Student: The target is an ABM domain-containing protein from Bacteroidota: MEKFILIIKFETEEKNKDRFLQELINLFHQLYKNEENFVKASIHQNEHNKNEILVYEVWKNISFEDFITIQLKKQYALEWEKLLVEMDIKREPKVYSTLANFNS

The starting antibody Fv is: VH: QVQLVQSGAEVKKPGSSVKVSCKASGGLFAINPIHWVRQAPGQGLEWMGGILPFFGLIDYNQRFKGRVTITADESTSTAYMELSSLRSEDTAVYYCAREAESYENGKAFQYWGQGTLVTVSS VL: DIVMTQTPLSLSVTPGQPASISCRSSQSLLDKYNNNNLHWYLQKPGQSPQLLIYFASKRASGVPDRFSGSGSGTDFTLKISRVEAEDVGVYYCMQTVQAPHTFGQGTKLEIK

Folding the sequences together gives this model.
């Protein structure tokens, strides 16, 4: 079973942060409802830079190569990128494999 | 409508480098890979490599190992291909091409630049 | 590397007659989603290549329906049901199932 972690850092501005967060939450509601390979996400704020937002996403049963070929080109991803361009929000995505998991 | 506009023709000496630009307008630059394809005079098409700007992922054709550098600048929606240690056999038209915006088209190259002639002569 | 072999390399056709171009790959182009990662391009004289067919059989936007593609795995065919003067140029198949992406040698289509 293929699984990977996507961590995305967003650089927001005070003027657009509230709209950005609203749209980001809406996006994850759509992913949770419609995308069988999406597992979960959490949205975090840098405590020393309130405009820096970090997203942690978990995807299953899809390789990263197939993610960039298929998921990144779906309508929801196109619409999300359009919103980021409109709001002039930069992002820095990175992909990870899980080496260990510590929870209950 | 997506358009790809490339930098102008160049004449270069053997041993030098050339950097060709490809400015994309229309569409979404970061999430759609840009590819570089060359065509020597009277010859077929040869894939050189491609870049996905969103992740900064670059894939090179091994036959150009160490001589080709592909980059992208999201702020200007421009991709670049630099070919170093030029030889006379590198004389060719260099194209940029972009994948379609829908996954339903796979990795087909839907959009093409006008081409940039690079002439390598002593 | 996947080798792509086109036949014929040159084709001379009377206007209004059909044309057929074959492309064979050294390995299967079928992916795990059952798509054939084979695409066809036309390069008209003095122009950049343009996409005709993707995924072996699907016409790109704006491509006339006289163009059709077929085949699966390693054997593919591009057909033009009625050749017109504007169809003159070089036809290339290309695979994208794996890097490096590779093209056939090209098939030059001329009008008699």
């Amino acid at each position: 079973m293929e699984k990977f972690i996507l961590i995305i850092k967003f650089e927001t501005e005070e003027k657009n942060k509230d709209r950005f967060l609203q749209e980001l939450i809406n996006l994850f509601h759509q992913l949770y409802k419609n995308e069988e390979n999406f597992v979960k996400a959490s949205i975090h704020q840098n405590e020393h830079n309130k405009n820096e937002i970090l997203v942690y996403e978990v995807w299953k049963n899809i390789s990263f190569e197939d993610f960039i070929t298929i998921q990144l080109k779906k309508q929801y991803a196109l619409e999300w990128e359009k919103l980021l361009v409109e709001m002039d929000i930069k992002r820095e995505p990175k992909v990870y494999s899980t080496l260990a998991n510590f929870n209950s | 409508q997506v358009q790809l506009v490339q930098s102008g023709a160049e004449v270069k000496k053997p041993g030098s480098s050339v950097k060709v630009s490809c400015k994309a307008s229309g569409g979404l630059f970061a999430i759609n890979p840009i590819h570089w394809v060359r065509q020597a005079p009277g010859q077929g098409l040869e894939w050189m490599g491609g870049i996905l700007p969103f992740f900064g992922l670059i894939d090179y054709n091994q036959r150009f190992k160490g001589r080709v550098t592909i980059t992208a600048d999201e702020s200007t929606s421009t991709a670049y291909m630099e070919l170093s240690s030029l030889r006379s056999e590198d004389t060719a038209v260099y194209y940029c091409a972009r994948e379609a915006e829908s996954y339903e088209n796979g990795k087909a190259f839907q959009y093409w630049g006008q081409g940039t002639l690079v002439t390598v002569s002593s | 590397d996947i080798v792509m072999t086109q036949t014929p390399l040159s084709l001379s056709v009377t206007p209004g007659q059909p044309a057929s171009i074959s492309c064979r790959s050294s390995q299967s182009l079928l992916d795990k989603y059952n798509n054939n990662n084979l695409h066809w391009y036309l390069q008209k004289p003095g122009q950049s290549p343009q996409l005709l067919i993707y995924f072996a059989s699907k016409r790109a936007s704006g491509v006339p329906d006289r163009f059709s593609g077929s085949g699966s795995g390693t054997d593919f065919t591009l057909k033009i049901s009625r050749v017109e003067a504007e169809d003159v140029g070089v036809y290339y198949c290309m695979q994208t199932v794996q890097a490096p992406h590779t093209f056939g040698q090209g098939t030059k289509l001329e009008i008699k």

Tutor: All structures and binding outcomes here are computed by a model, not measured.

Student: Numbering each chain sequentially, the first step is VH Y103W. What happens?

Tutor: VH Tyr103, in CDR-H3, lies against target Ile70, Lys73 and Lys74. Predicted affinity holds steady, so the starting design remains the baseline. Tryptophan reaches the same residues, suggesting that a larger ring adds little.

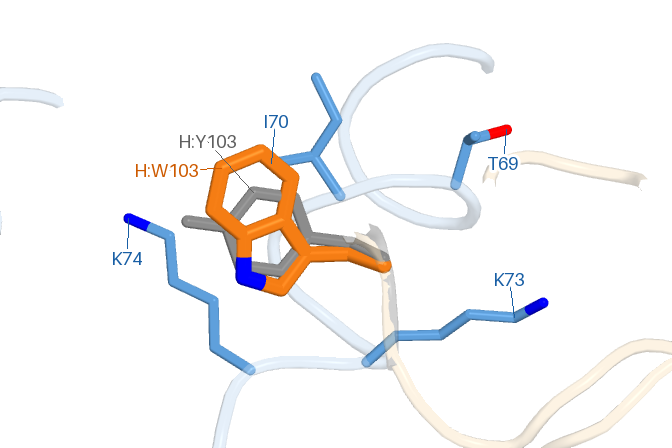
VH Y103W beside target Thr69, Ile70, Lys73 and Lys74, with the old side chain gray, the new one orange and target residues blue. Dashes in these pictures mark polar contacts in a single prediction; the text goes by what most predictions agree on, which may be fewer bonds.

Student: What about its neighbor, VH S102T?

Tutor: VH Ser102 only grazes target Lys73. The edit is predicted to be tolerated, without gain, and is not kept. Threonine is just as peripheral, and VH Tyr103 loses touch with target Lys74 at no evident cost.

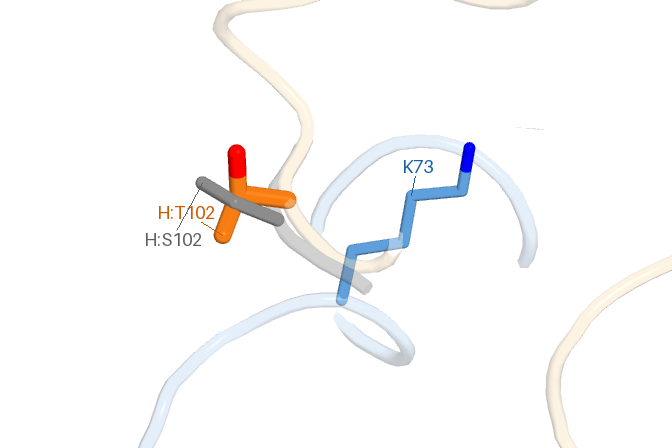
VH S102T beside target Lys73.

Student: And VH E101Y?

Tutor: VH Glu101 brushes target Lys73 and Leu78. Predicted affinity is about the same, and the baseline stays. Tyrosine settles against Leu78, but this nonpolar contact apparently brings no net benefit.

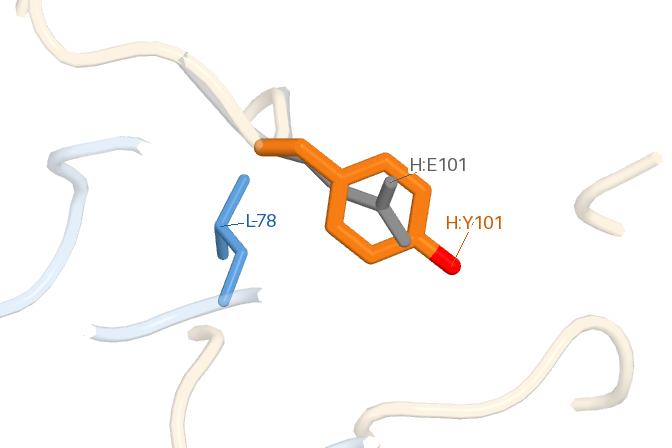
VH E101Y beside target Leu78.

Student: How does VH A30K+I31L+F55W fare?

Tutor: In CDR-H1, Ala30 skims target Glu81 and Arg91, while Ile31 meets target Leu72, Leu78 and Glu81. In CDR-H2, Phe55 rests on target Leu6, Phe64, Ile68 and Pro93. Predicted affinity falls sharply, and the edits are dropped. The model cannot place this variant reliably, so its contacts are unknown. Tryptophan might crowd the hydrophobic patch, but no single edit can be blamed.

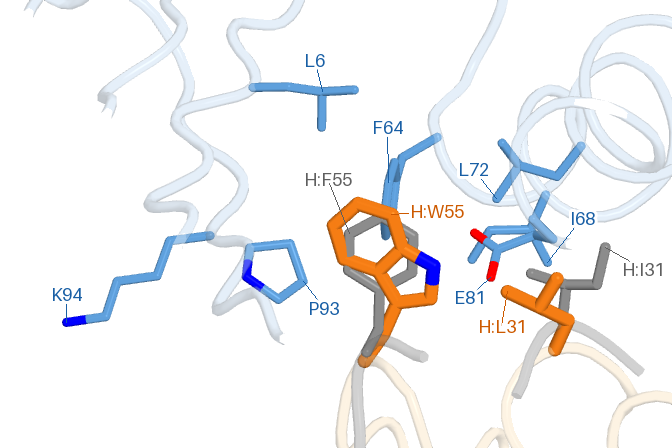
VH I31L+F55W with target Leu6, Phe64, Ile68, Leu72, Glu81 and Pro93.

Student: What comes of VH I31W+L52Y+Y103A?

Tutor: VH Ile31 and Tyr103 have the contacts already described, and Leu52 in CDR-H2 touches Ile68 and Leu72 on a target helix. The combination is predicted to be damaging and is discarded. VH Trp31 hydrogen-bonds to the target Leu72 backbone and trades Leu78 for Ala77, while VH Tyr52 keeps leucine's partners. VH Ala103 retains only target Lys73, and VH Phe54 loses target Leu72. The lost packing may outweigh the new hydrogen bond.

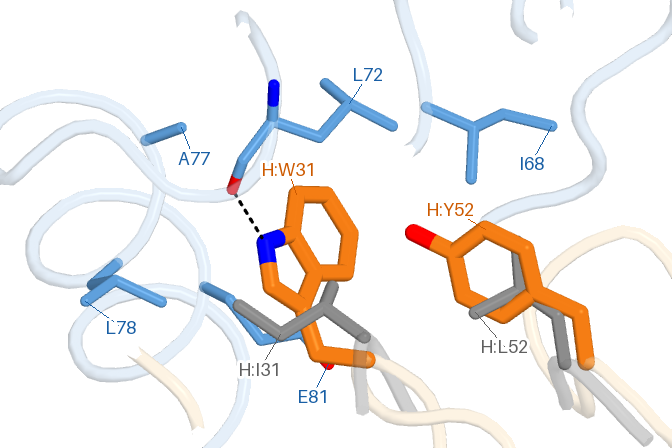
VH I31W+L52Y with target Ile68, Leu72, Ala77, Leu78 and Glu81.

Student: What does VH F54A do?

Tutor: VH Phe54, in CDR-H2, sits against target Leu72, Arg91 and Pro93. Predicted affinity rises, and this becomes the baseline. Alanine only grazes Arg91 and Pro93, and VH Ile31 loses target Leu72, so the contacts do not explain the gain. Perhaps the ring is an awkward fit, and removing it lets the loop settle.

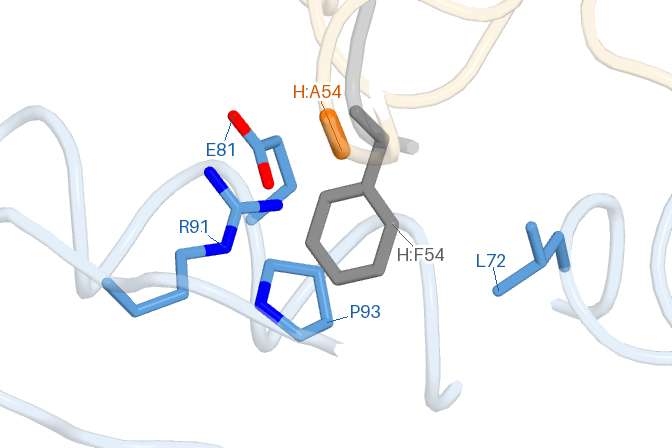
VH F54A with target Leu72, Glu81, Arg91 and Pro93.

Student: And VH L57Y, in the same loop?

Tutor: VH Leu57 touches target Phe64. Predicted affinity is essentially unchanged, so leucine stays. Tyrosine adds target Ile68, while VH Pro33 gains target Ile68 and VH Lys107 gains target Thr69. A broader footprint need not mean tighter predicted binding.

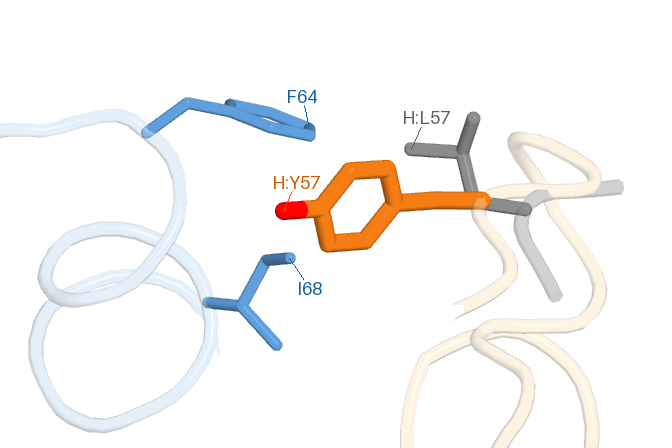
VH L57Y beside target Phe64 and Ile68.

Student: What happens with VH A30L+F55Y+Y103T?

Tutor: In this baseline, VH Ala30 skims target Glu81 and Arg91, VH Phe55 meets target Leu6, Phe64, Pro93 and Lys94, and VH Tyr103 covers target Ile70, Lys73 and Lys74. Predicted affinity falls steeply, and the set is rejected. VH Leu30 reaches target Glu81, VH Tyr55 exchanges target Lys94 for Val95, and VH Thr103 gives up the ring's packing for a hydrogen bond to the target Thr69 backbone. A hydroxyl in the greasy patch at 55 or the missing ring at 103 could be costly, but this step cannot separate the edits.

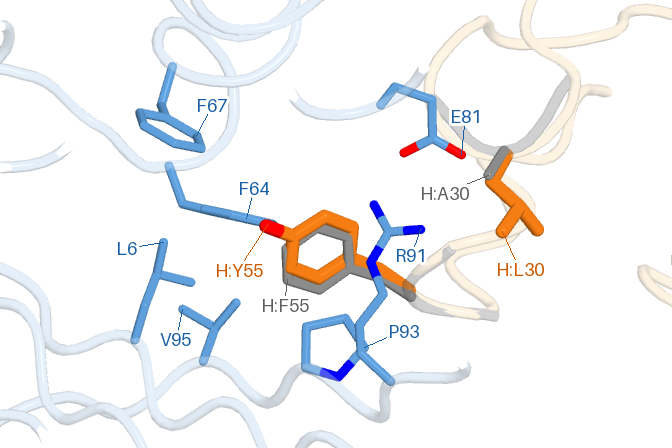
VH A30L+F55Y with target Leu6, Phe64, Glu81, Arg91, Pro93 and Val95.

Student: How about VH P33L+Y103I+G106E?

Tutor: VH Pro33, in CDR-H1, lightly touches target Ile68, VH Tyr103 sits as before, and the backbone of Gly106 in CDR-H3 hydrogen-bonds to target Lys73. Together the edits are predicted to be damaging, so the baseline stands. VH Leu33 presses on target Ile68, but VH Ile103 keeps only target Ile70. VH Glu106 meets target Thr69 and Lys73 without the backbone bond, and VH Leu57 loses target Phe64. A poorer fit around Lys73 is one plausible cause.

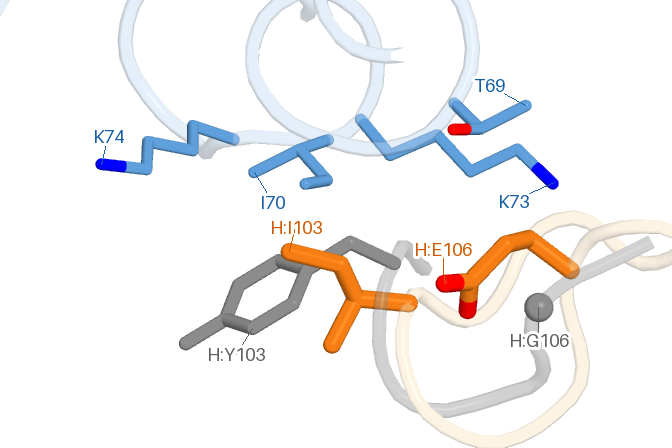
VH Y103I+G106E with target Thr69, Ile70, Lys73 and Lys74.

Student: And VH G106K alone?

Tutor: VH Gly106 makes that backbone bond to target Lys73. Predicted affinity falls, and glycine stays. The new lysine leans on target Thr69 and the bond disappears. Although VH Asn32 picks up a hydrogen bond to Lys73, VH Ile31 loses target Leu78 and VH Tyr103 loses target Lys74. A side chain here may distort the loop.

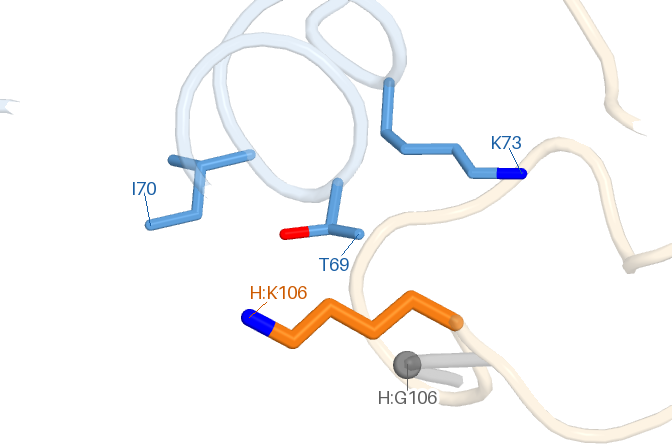
VH G106K beside target Thr69, Ile70 and Lys73.

Student: What is the result of VH L28S+L57Y+N105M?

Tutor: VH Leu28, in CDR-H1, rests on target Leu78 and Glu81, VH Leu57 touches target Phe64, and Asn105 in CDR-H3 has no consistent partner. This step is predicted to be advantageous, and all three edits enter the baseline. VH Ser28 only brushes leucine's partners, VH Tyr57 adds target Ile68, and VH Met105 still makes no lasting contact. VH Ile31 gains target Ala77 and VH Lys107 gains target Thr69, while VL Lys32 loses its salt bridge to target Asp66. Since L57Y alone is neutral, the gain probably involves the other edits or the combination.

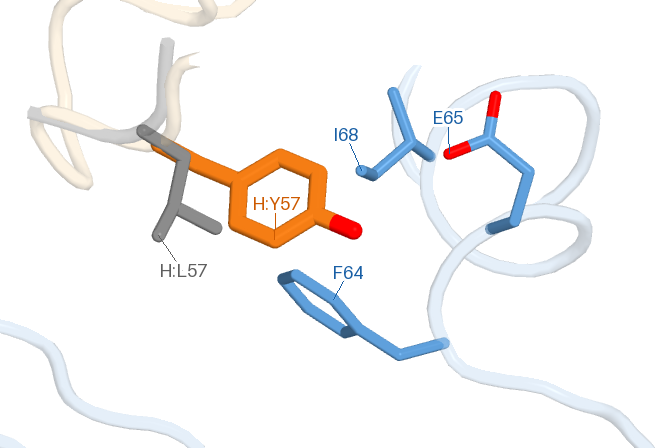
VH L57Y beside target Phe64, Glu65 and Ile68.

Student: What about VH F55I?

Tutor: VH Phe55 lies on target Leu6, Phe64, Pro93 and Lys94. With isoleucine, predicted affinity falls, so the edit is dropped. Only the Phe64 and Pro93 contacts survive. Being hydrophobic seems insufficient, as the shorter, branched side chain cannot span the patch like a flat ring.

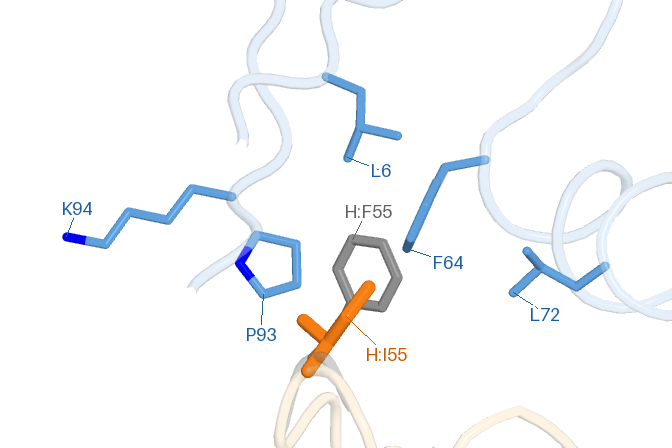
VH F55I with target Leu6, Phe64, Leu72, Pro93 and Lys94.

Student: How does VH G106D fare?

Tutor: VH Gly106 still bonds through its backbone to target Lys73. The edit is predicted to be severely damaging and is rejected. Aspartate keeps that bond, so bond loss cannot be the whole story at this position. Elsewhere, VH Tyr57 loses target Phe64, VH Phe55 gains target Val95, and VL Lys32 switches its salt bridge from target Glu2 to Asp66. With either charge disfavored, the likelier need is for glycine's small size or backbone freedom.

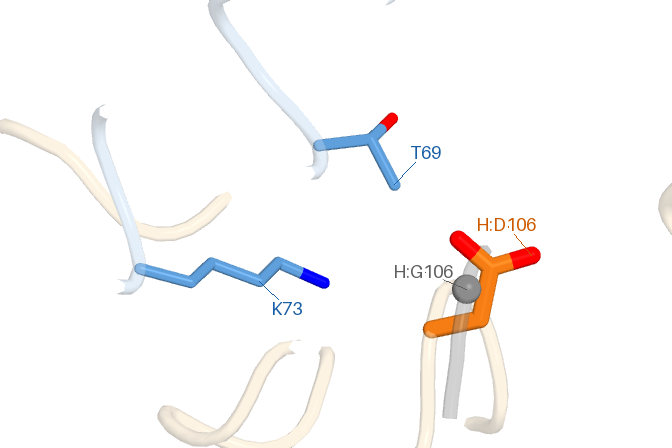
VH G106D beside target Thr69 and Lys73.

Student: And VH N32I?

Tutor: VH Asn32, in CDR-H1, makes only glancing contact with target Lys73. Predicted affinity rises, giving a new baseline. Isoleucine nestles against Lys73, VH Phe55 gains target Val95, and VL Lys32 recovers its salt bridge to target Asp66. Lysine has a long hydrocarbon stem beneath its charge, which plausibly suits a nonpolar neighbor.

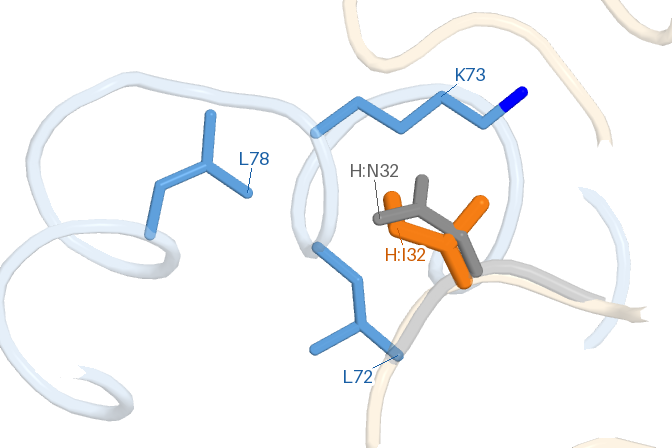
VH N32I beside target Leu72, Lys73 and Leu78.

Student: What does VH S102D do?

Tutor: VH Ser102 still grazes target Lys73. Predicted affinity hardly moves, and serine stays. Aspartate remains at the margin too, apparently too poorly placed to benefit from the opposite charge.

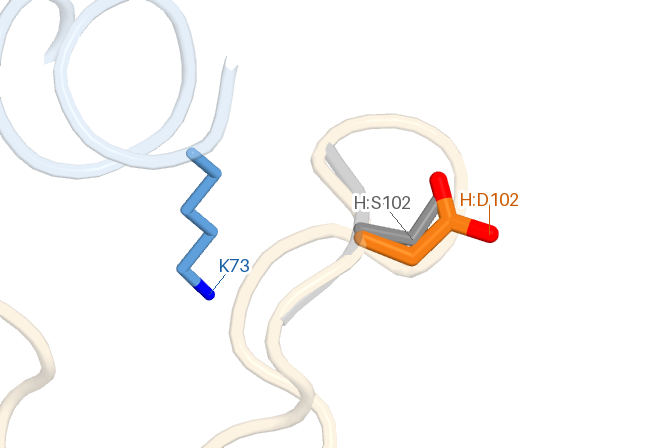
VH S102D beside target Lys73.

Student: Which design is best overall?

Tutor: It carries VH L28S+N32I+F54A+L57Y+N105M, with VL unchanged. Its predicted affinity is far above the starting design's, and its interface is modelled with confidence. Its sequence is: VH: QVQLVQSGAEVKKPGSSVKVSCKASGGSFAIIPIHWVRQAPGQGLEWMGGILPAFGYIDYNQRFKGRVTITADESTSTAYMELSSLRSEDTAVYYCAREAESYEMGKAFQYWGQGTLVTVSS VL: DIVMTQTPLSLSVTPGQPASISCRSSQSLLDKYNNNNLHWYLQKPGQSPQLLIYFASKRASGVPDRFSGSGSGTDFTLKISRVEAEDVGVYYCMQTVQAPHTFGQGTKLEIK

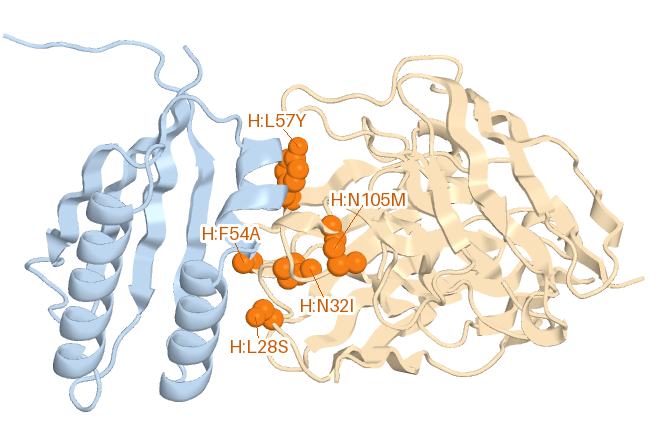
The final complex, with the target pale blue, the binder pale orange and side chains that differ from the start as orange spheres.

Student: So what does this target want from a binder?

Tutor: The predictions favor surrounding target Lys73 with a salt bridge from VH Glu99, backbone hydrogen bonds from VH Ala100 and Gly106, and nonpolar packing from VH Ile32. They favor phenylalanine at VH 55, across target Leu6, Phe64, Pro93 and Val95, with a small residue beside it at VH 54. An aromatic ring at VH 103, over target Ile70, also seems preferred, though its nonaromatic replacements all come with other edits.

VH Ile31, Pro33, Leu52 and Tyr57 cover the target's helical surface, with Tyr57 hydrogen-bonding to target Glu65. VL Lys32 pairs with target Glu2 and Asp66, VL Tyr33 hydrogen-bonds to that aspartate, and VH framework Glu74 pairs with target Arg91, though no step tests these three positions.

The predictions argue against replacing VH Gly106 with a charged residue or trading the VH Phe55 ring for a branched side chain. They show little to gain from the edits at VH 101 and 102, and they do not reward extra contacts for their own sake.